# Variants of a minibinder against a bacterial carrier domain-containing protein

The target is a bacterial carrier domain-containing protein.

Target sequence: MLDNHPQILSVVQEVIHQSSGVSLDRITPESTLFDDLAIDSIDMVDILFNLERKYAIELKIGEIEQYSKAEMGNEPFEIDQVITEKGLEVLRRIIPEIDATKLVQGITIHDIIRLITVRSLANMVAVQIDKKNS

Starting binder: DEEEEEEEEEEEEEEEEGESSSTKRFKRRMRRLLPLLYKLKRRSDSGESDEILEEIIEKMEEALDSGPPSEDAIKEINEDLLRFLIRN

Structure prediction before any mutation:
């Protein structure tokens, strides 16, 4: 978990800075990558690749949806791409670092990536490092 | 001895006369990204992801071969990459 890897947050901030050119003082743990920092998909791929290379891990954003669906049982995670109320409850558990006020009715599965913060990404890295070492 | 010096070598690629600085930066970023996309395509374990990546690669190579890419071409590449990221 991220608490066992105190360096990861600063490494993620530096990788974001190098890939996007966003100044380090704007790259706070609570900043969302796409909305707050205006990072685009090209930068996001570069960021993920550099973190994967640095830690010898795999980072897959699509796993957020997959893990959420696995906790739904027989209830739908989304209907016509709109995340259900139960889906939002599960999502809060899967990525607890996001701003819960943004998990509102009406958001779609395509909005999940826009909720990812710098801290969320750092925690994803830490989880994958722990998973690789277990 | 510093990582900043290594980044300057990426400017050795030929640039078309008259291209804006934003176009030059976009093309440099795409040239850096292409090898990563080929690596991702080789790792792909679904035909859908493989097709999405192949389409993105084709668009990037076309944009690098032509004059300045249109805003729509840039937007389309970014949207396709977003679609790949949320699925993978």
């Amino acid at each position: 978990m991220l608490d066992n890897h105190p360096q990861i947050l600063s490494v993620v901030q530096e990788v974001i800075h190098q890939s996007s050119g966003v100044s380090l003082d704007r790259i706070t743990p609570e900043s969302t990558l796409f909305d707050d920092l205006a990072i685009d998909s090209i930068d996001m791929v570069d960021i993920l690749f550099n973190l994967e290379r640095k830690y010898a891990i795999e980072l897959k954003i699509g796993e957020i949806e997959q893990y959420s669906k696995a906790e739904m049982g027989n209830e739908p995670f989304e209907i016509d791409q709109v995340i259900t109320e139960k889906g939002l409850e599960v999502l809060r558990r899967i990525i607890p670092e996001i701003d819960a006020t943004k998990l509102v009715q009406g958001i779609t599965i395509h909005d999940i990536i826009r909720l990812i913060t710098v801290r969320s990404l750092a925690n994803m890295v830490a989880v994958q490092i722990d998973k690789k070492n277990s | 001895d510093e990582e900043e010096e290594e980044e300057e070598e990426e400017e050795e690629e030929e640039e078309e006369e008259g291209e804006s600085s934003s176009t030059k930066r976009f093309k440099r970023r795409m040239r850096r990204l292409l090898p990563l996309l080929y690596k991702l395509k080789r790792r792909s374990d679904s035909g859908e992801s493989d097709e999405i990546l192949e389409e993105i690669i084709e668009k990037m190579e076309e944009a690098l071969d032509s004059g300045p890419p249109s805003e729509d071409a840039i937007k389309e590449i970014n949207e396709d990459l977003l679609r790949f990221l949320i699925r993978n």

All structures and outcomes described here were computed, and no affinity was measured.

## 1. R29H+L40F+R43F

Binder R29 formed salt bridges with target D40 and D43 and lay against I42. Binder L40 grazed target V45, and binder R43 paired with target E52. The prediction was a loss in affinity. H29 kept I42 and hydrogen-bonded to D43 and the target's S19 backbone, F40 reached target F49, and F43 found no stable partner. These contacts probably could not replace three salt bridges.

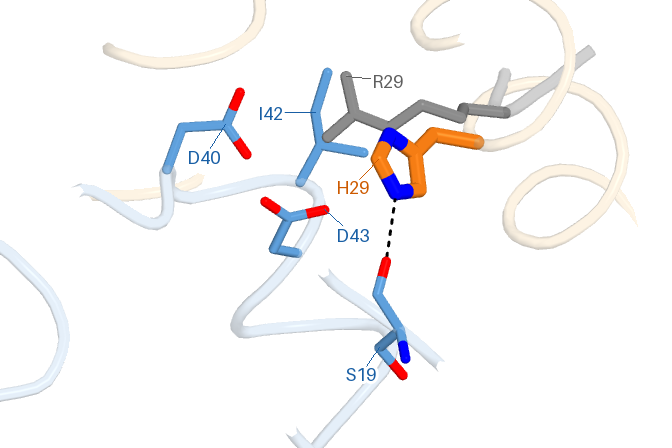
R29H beside target S19, D40, I42 and D43, with the old side chain gray, the new one orange and target residues blue. Dashes in these pictures mark polar contacts in a single prediction; the text counts only contacts that most of the models share.

## 2. R43N+N78V+L82G

Binder R43 paired with target E52, binder N78 touched target D40, S41 and I42, and binder L82 rested on target F34 and I113. The variant was predicted to bind less tightly. N43 lost the salt bridge, while V78 and G82 retained only backbone hydrogen bonds to S41. Lost charge pairing and lost packing may both have contributed.

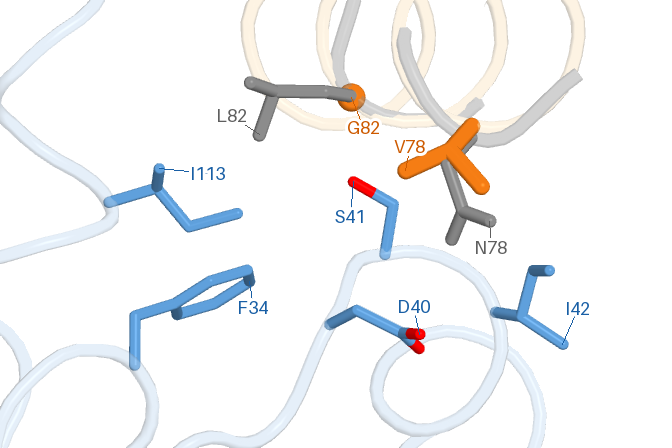
N78V and L82G near target F34, D40, S41, I42 and I113.

## 3. I86Y+N88Y

Binder I86 lay against target H110 and I113, while loop residue N88 skimmed target K60, I61 and G62. The mutations produced weaker predicted binding. Y86 met target E65, I109 and I112 instead, hydrogen-bonding to E65 and the I109 backbone, and Y88 remained peripheral. Binder L82 lost its backbone hydrogen bond to target S41, although binder N78 gained a bond there. The large ring at 86 may have disturbed the seating of helix 4.

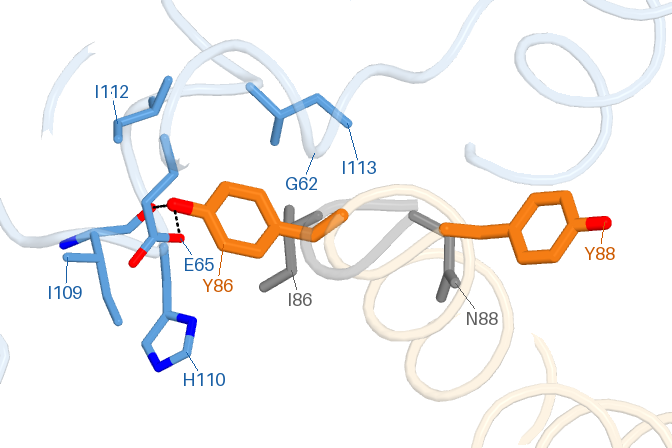
I86Y and N88Y near target G62, E65, I109, H110, I112 and I113.

## 4. L36I+R83D+I86A

Binder L36 touched target F49, binder R83 had no lasting partner, and binder I86 contacted target H110 and I113. Relative to the starting design, the mutations were predicted to favor complex formation, and all three were carried forward. I36 kept F49, D83 hydrogen-bonded to H110, and A86 fitted against target I109 and I113. Binder L33, L82 and R87 gained target D46, H110 and E78, respectively, the last through a salt bridge. A small residue at 86 and an acceptor for histidine plausibly improved the fit, though no mutation was tested alone.

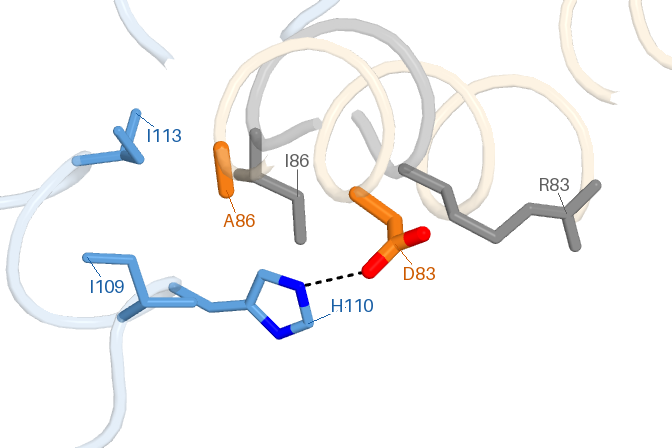
I86A and R83D beside target I109, H110 and I113.

## 5. P68E+N78L

Binder P68 lay in a loop without persistent target contacts. Binder N78 touched target I42 and hydrogen-bonded to S41 through its own backbone. The pair was predicted to benefit binding, and this variant became the best design so far. L78 kept both interactions, and E68 made none. Leucine may suit the nonpolar I42 better than an amide does, but the unchanged contacts left the gain unexplained.

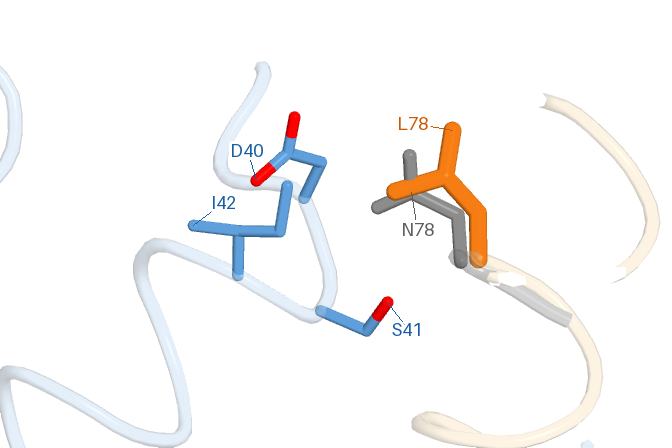
N78L beside target D40, S41 and I42.

## 6. F26M+L33Y+R43I

In helix 2, binder F26 covered target I42, binder L33 contacted target I42 and V45, and binder R43 paired with target E52. The likely result was a large loss in affinity. M26 only grazed I42, and I43 lost the salt bridge. Y33 kept I42 but exchanged V45 for a hydrogen bond to target D46. Poorer nonpolar fit probably compounded the lost charge pair, despite new packing by neighboring residues.

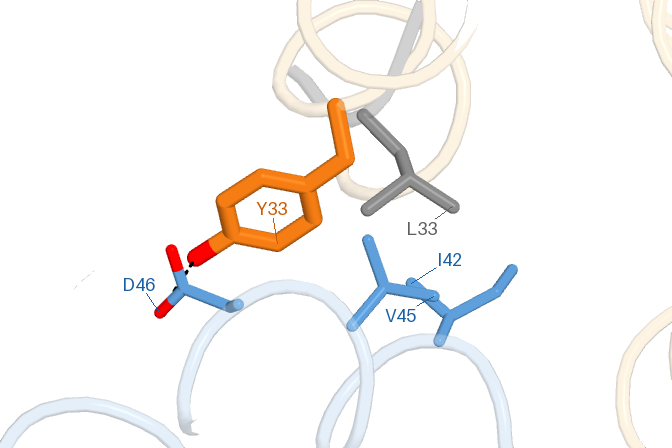
L33Y beside target I42, V45 and D46.

## 7. R43S+D45P+D83F

Binder R43 paired with target E52, the binder's loop residue D45 had no regular partner, and binder D83 hydrogen-bonded to target H110. In the model, the variant bound less tightly. Neither S43 nor P45 engaged the target, and F83 touched H110 without a hydrogen bond. Removing two polar interactions was the likeliest cause.

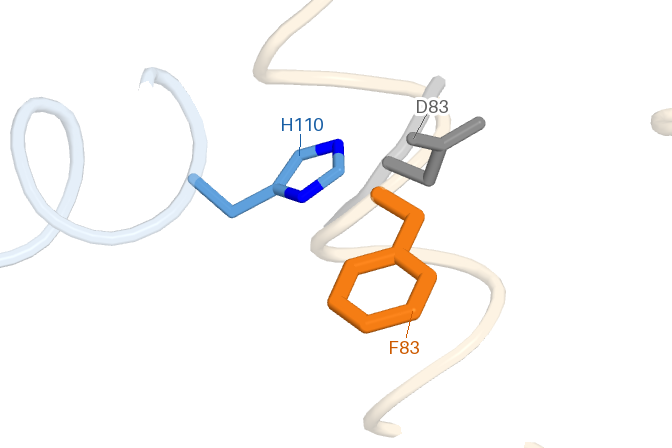
D83F beside target H110.

## 8. K39M+R43E+D83F

Binder K39 lay on target F49, close to the like-charged R53. Binder R43 and D83 engaged target E52 and H110, respectively. Computed binding was weaker. M39 kept F49 without the repulsion, and E43 formed a salt bridge with R53. However, F83 lacked the hydrogen bond, binder L82 lost H110, and binder A86 lost target I109 and I113. These losses and the missing E52 pair may have outweighed the new charge match.

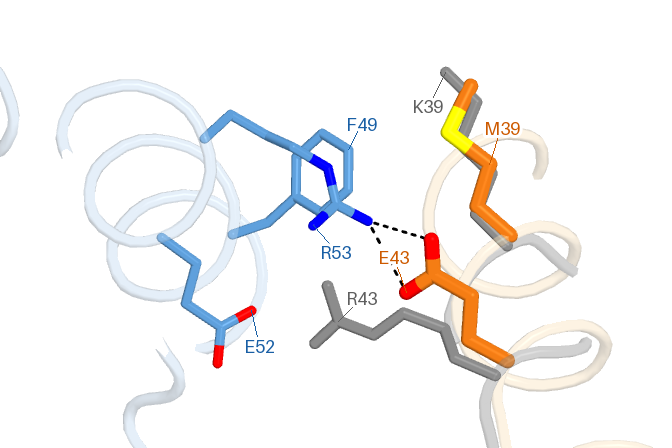
K39M and R43E near target F49, E52 and R53.

## 9. I36V+R43I+L82W

Binder I36 contacted target D46 and F49, binder R43 paired with target E52, and binder L82 nestled among target F34, H110 and I113. Against the best design so far, the mutations were predicted to disfavor complex formation strongly. V36 kept only F49, I43 made no lasting contact, and W82 exchanged H110 for target S41. Tryptophan may have been too bulky here, adding to the losses along helix 2.

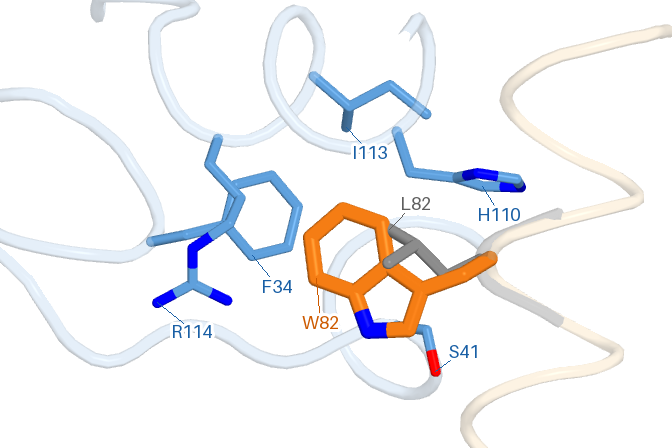
L82W among target F34, S41, H110, I113 and R114.

## 10. R43T+R87V

Binder R43 paired with target E52, while binder R87 bridged target E65 and E78 and leaned on I109. The mutations were predicted to be detrimental to binding. Neither replacement held a target contact, and nearby helix 4 packing thinned. Short, neutral side chains presumably could not substitute for arginines reaching acidic groups.

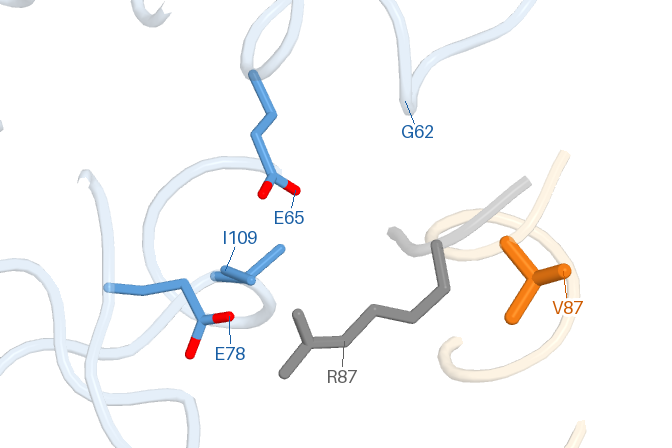
R87V near target G62, E65, E78 and I109.

## 11. I36W+L40Y+R87H

Binder I36 touched target D46 and F49, binder L40 skimmed target V45 and E52, and binder R87 engaged target E65, E78 and I109. Affinity was expected to fall. W36 met F49 and target R53, and Y40 also reached F49, but H87 merely brushed target G62. Binder K39 lost F49, and binder R43 lost E52. The added rings may have crowded out these neighbors while histidine forfeited the salt bridges at 87.

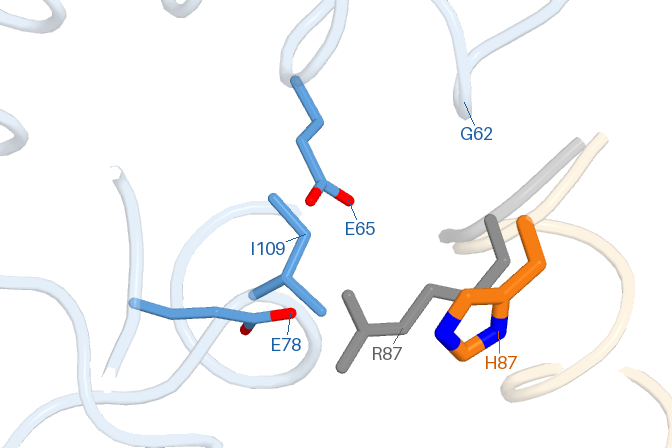
R87H near target G62, E65, E78 and I109.

## 12. L33Y+D83Y+N88L

Binder L33 lay on target I42 and V45, binder D83 hydrogen-bonded to target H110, and binder N88 lightly touched target K60, I61 and G62. The variant was modelled as binding much less tightly. Y33 again exchanged V45 for target D46, and binder F26 lost I42. Y83 touched H110 without bonding, binder L82 lost H110, and L88 stayed marginal. The fit of both helices probably suffered.

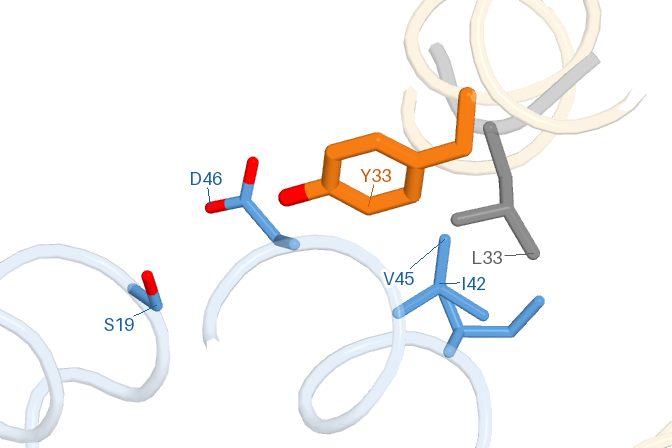
L33Y near target S19, I42, V45 and D46.

## 13. L33Y+L37I

Binder L33 contacted target I42 and V45, whereas binder L37 only grazed V45. The pair produced weaker predicted binding. Y33 shifted from V45 to target D46, I37 took up V45, and binder L85 lost target S41. Binder R43 gained a salt bridge with target E58. All three variants with Y33 had now fared worse, suggesting that leucine suited this nonpolar patch better.

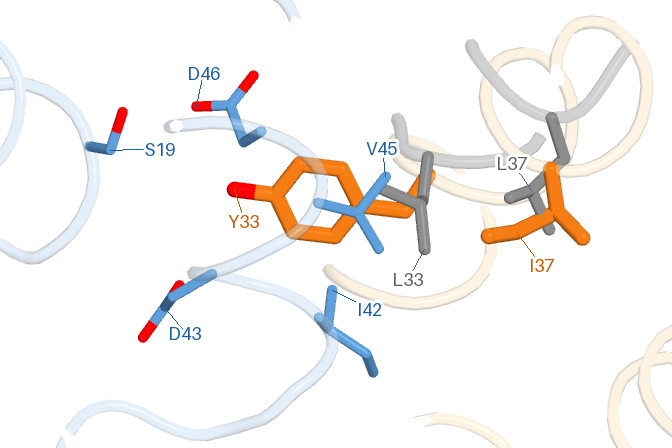
L33Y and L37I near target S19, I42, D43, V45 and D46.

## 14. F26M+L81W+N88G

Binder F26 and L81 both lay against target I42, with L81 also touching S41. Binder N88 skimmed target K60, I61 and G62. In the prediction, complex formation was strongly disfavored. M26 scarcely reached I42, W81 moved to target V45, and G88 remained peripheral. Uncovering I42 from two sides was the probable cost.

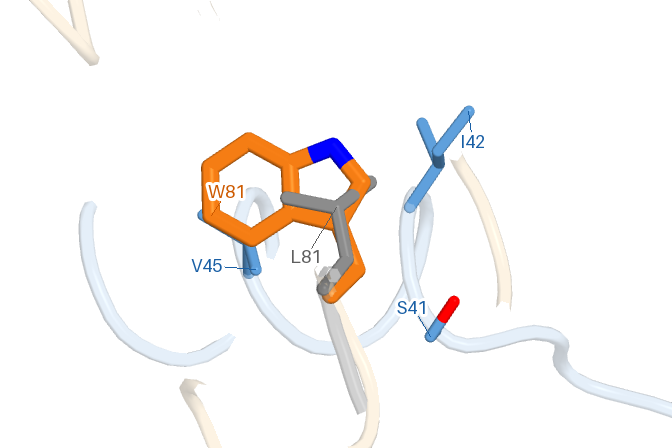
L81W beside target S41, I42 and V45.

## 15. R43A+L85I+R87A

Binder R43 paired with target E52, binder L85 touched target S41, M44 and V45, and binder R87 engaged target E65, E78 and I109. The mutations were predicted to impair binding. I85 added target L48, I61 and I113, but neither new alanine held a contact, and binder A86 lost I109 and I113. Wider packing apparently did not compensate for the missing salt bridges.

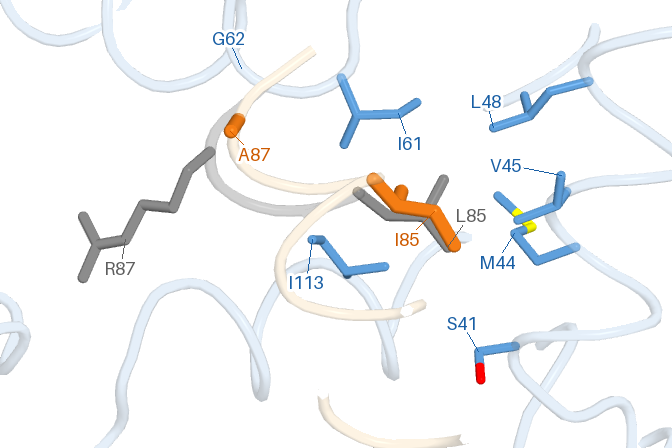
L85I and R87A near target S41, M44, V45, L48, I61, G62 and I113.

## 16. I36Y+L81A+L85F

Binder I36 contacted target D46 and F49, binder L81 covered target S41 and I42, and binder L85 touched target S41, M44 and V45. The computed outcome was a large loss in affinity. Y36 lay on V45 and F49 and hydrogen-bonded to target E52. However, A81 hardly reached its former partners, F85 exchanged S41 and M44 for target L48, and binder F26 lost I42. Disrupted packing around S41 and I42 probably dominated.

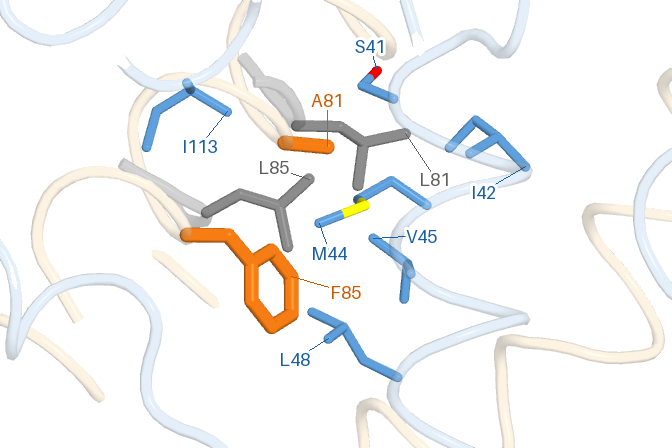
L85F and L81A near target S41, I42, M44, V45, L48 and I113.

## What the predictions favor

The best design overall was variant 5, carrying L36I+P68E+N78L+R83D+I86A. Its modelled interface was confident, and its predicted binding was far better than that of the starting design.

Final binder: DEEEEEEEEEEEEEEEEGESSSTKRFKRRMRRLLPILYKLKRRSDSGESDEILEEIIEKMEEALDSGEPSEDAIKEILEDLLDFLARN

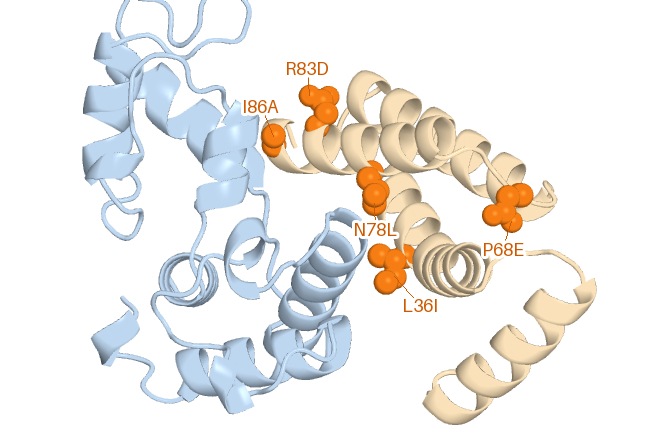
The final complex, with the target pale blue, the binder pale orange and the side chains that differ from the start as orange spheres.

Because mutations always came in groups, preferences at single positions remain inferences. The predictions favor a closely fitted nonpolar center on helices 2 and 4. Binder F26, L33, L78 and L81 surround target I42, and binder L85 covers target M44 and V45. Binder I36 meets target F49, while binder L82 and the small A86 lie against target I113.

Around this center, the predictions favor arginines at binder position 29 for target D40 and D43, at 43 for target E52, and at 87 for target E65 and E78. A hydrogen-bond acceptor such as aspartate at binder position 83 suits target H110.

The changes to avoid are removing those arginines, thinning the cover over target I42, and placing aromatic rings at binder positions 33, 36, 81, 82, 83, 85 or 86. Such rings often found new contacts, but every variant containing one was predicted to bind less well.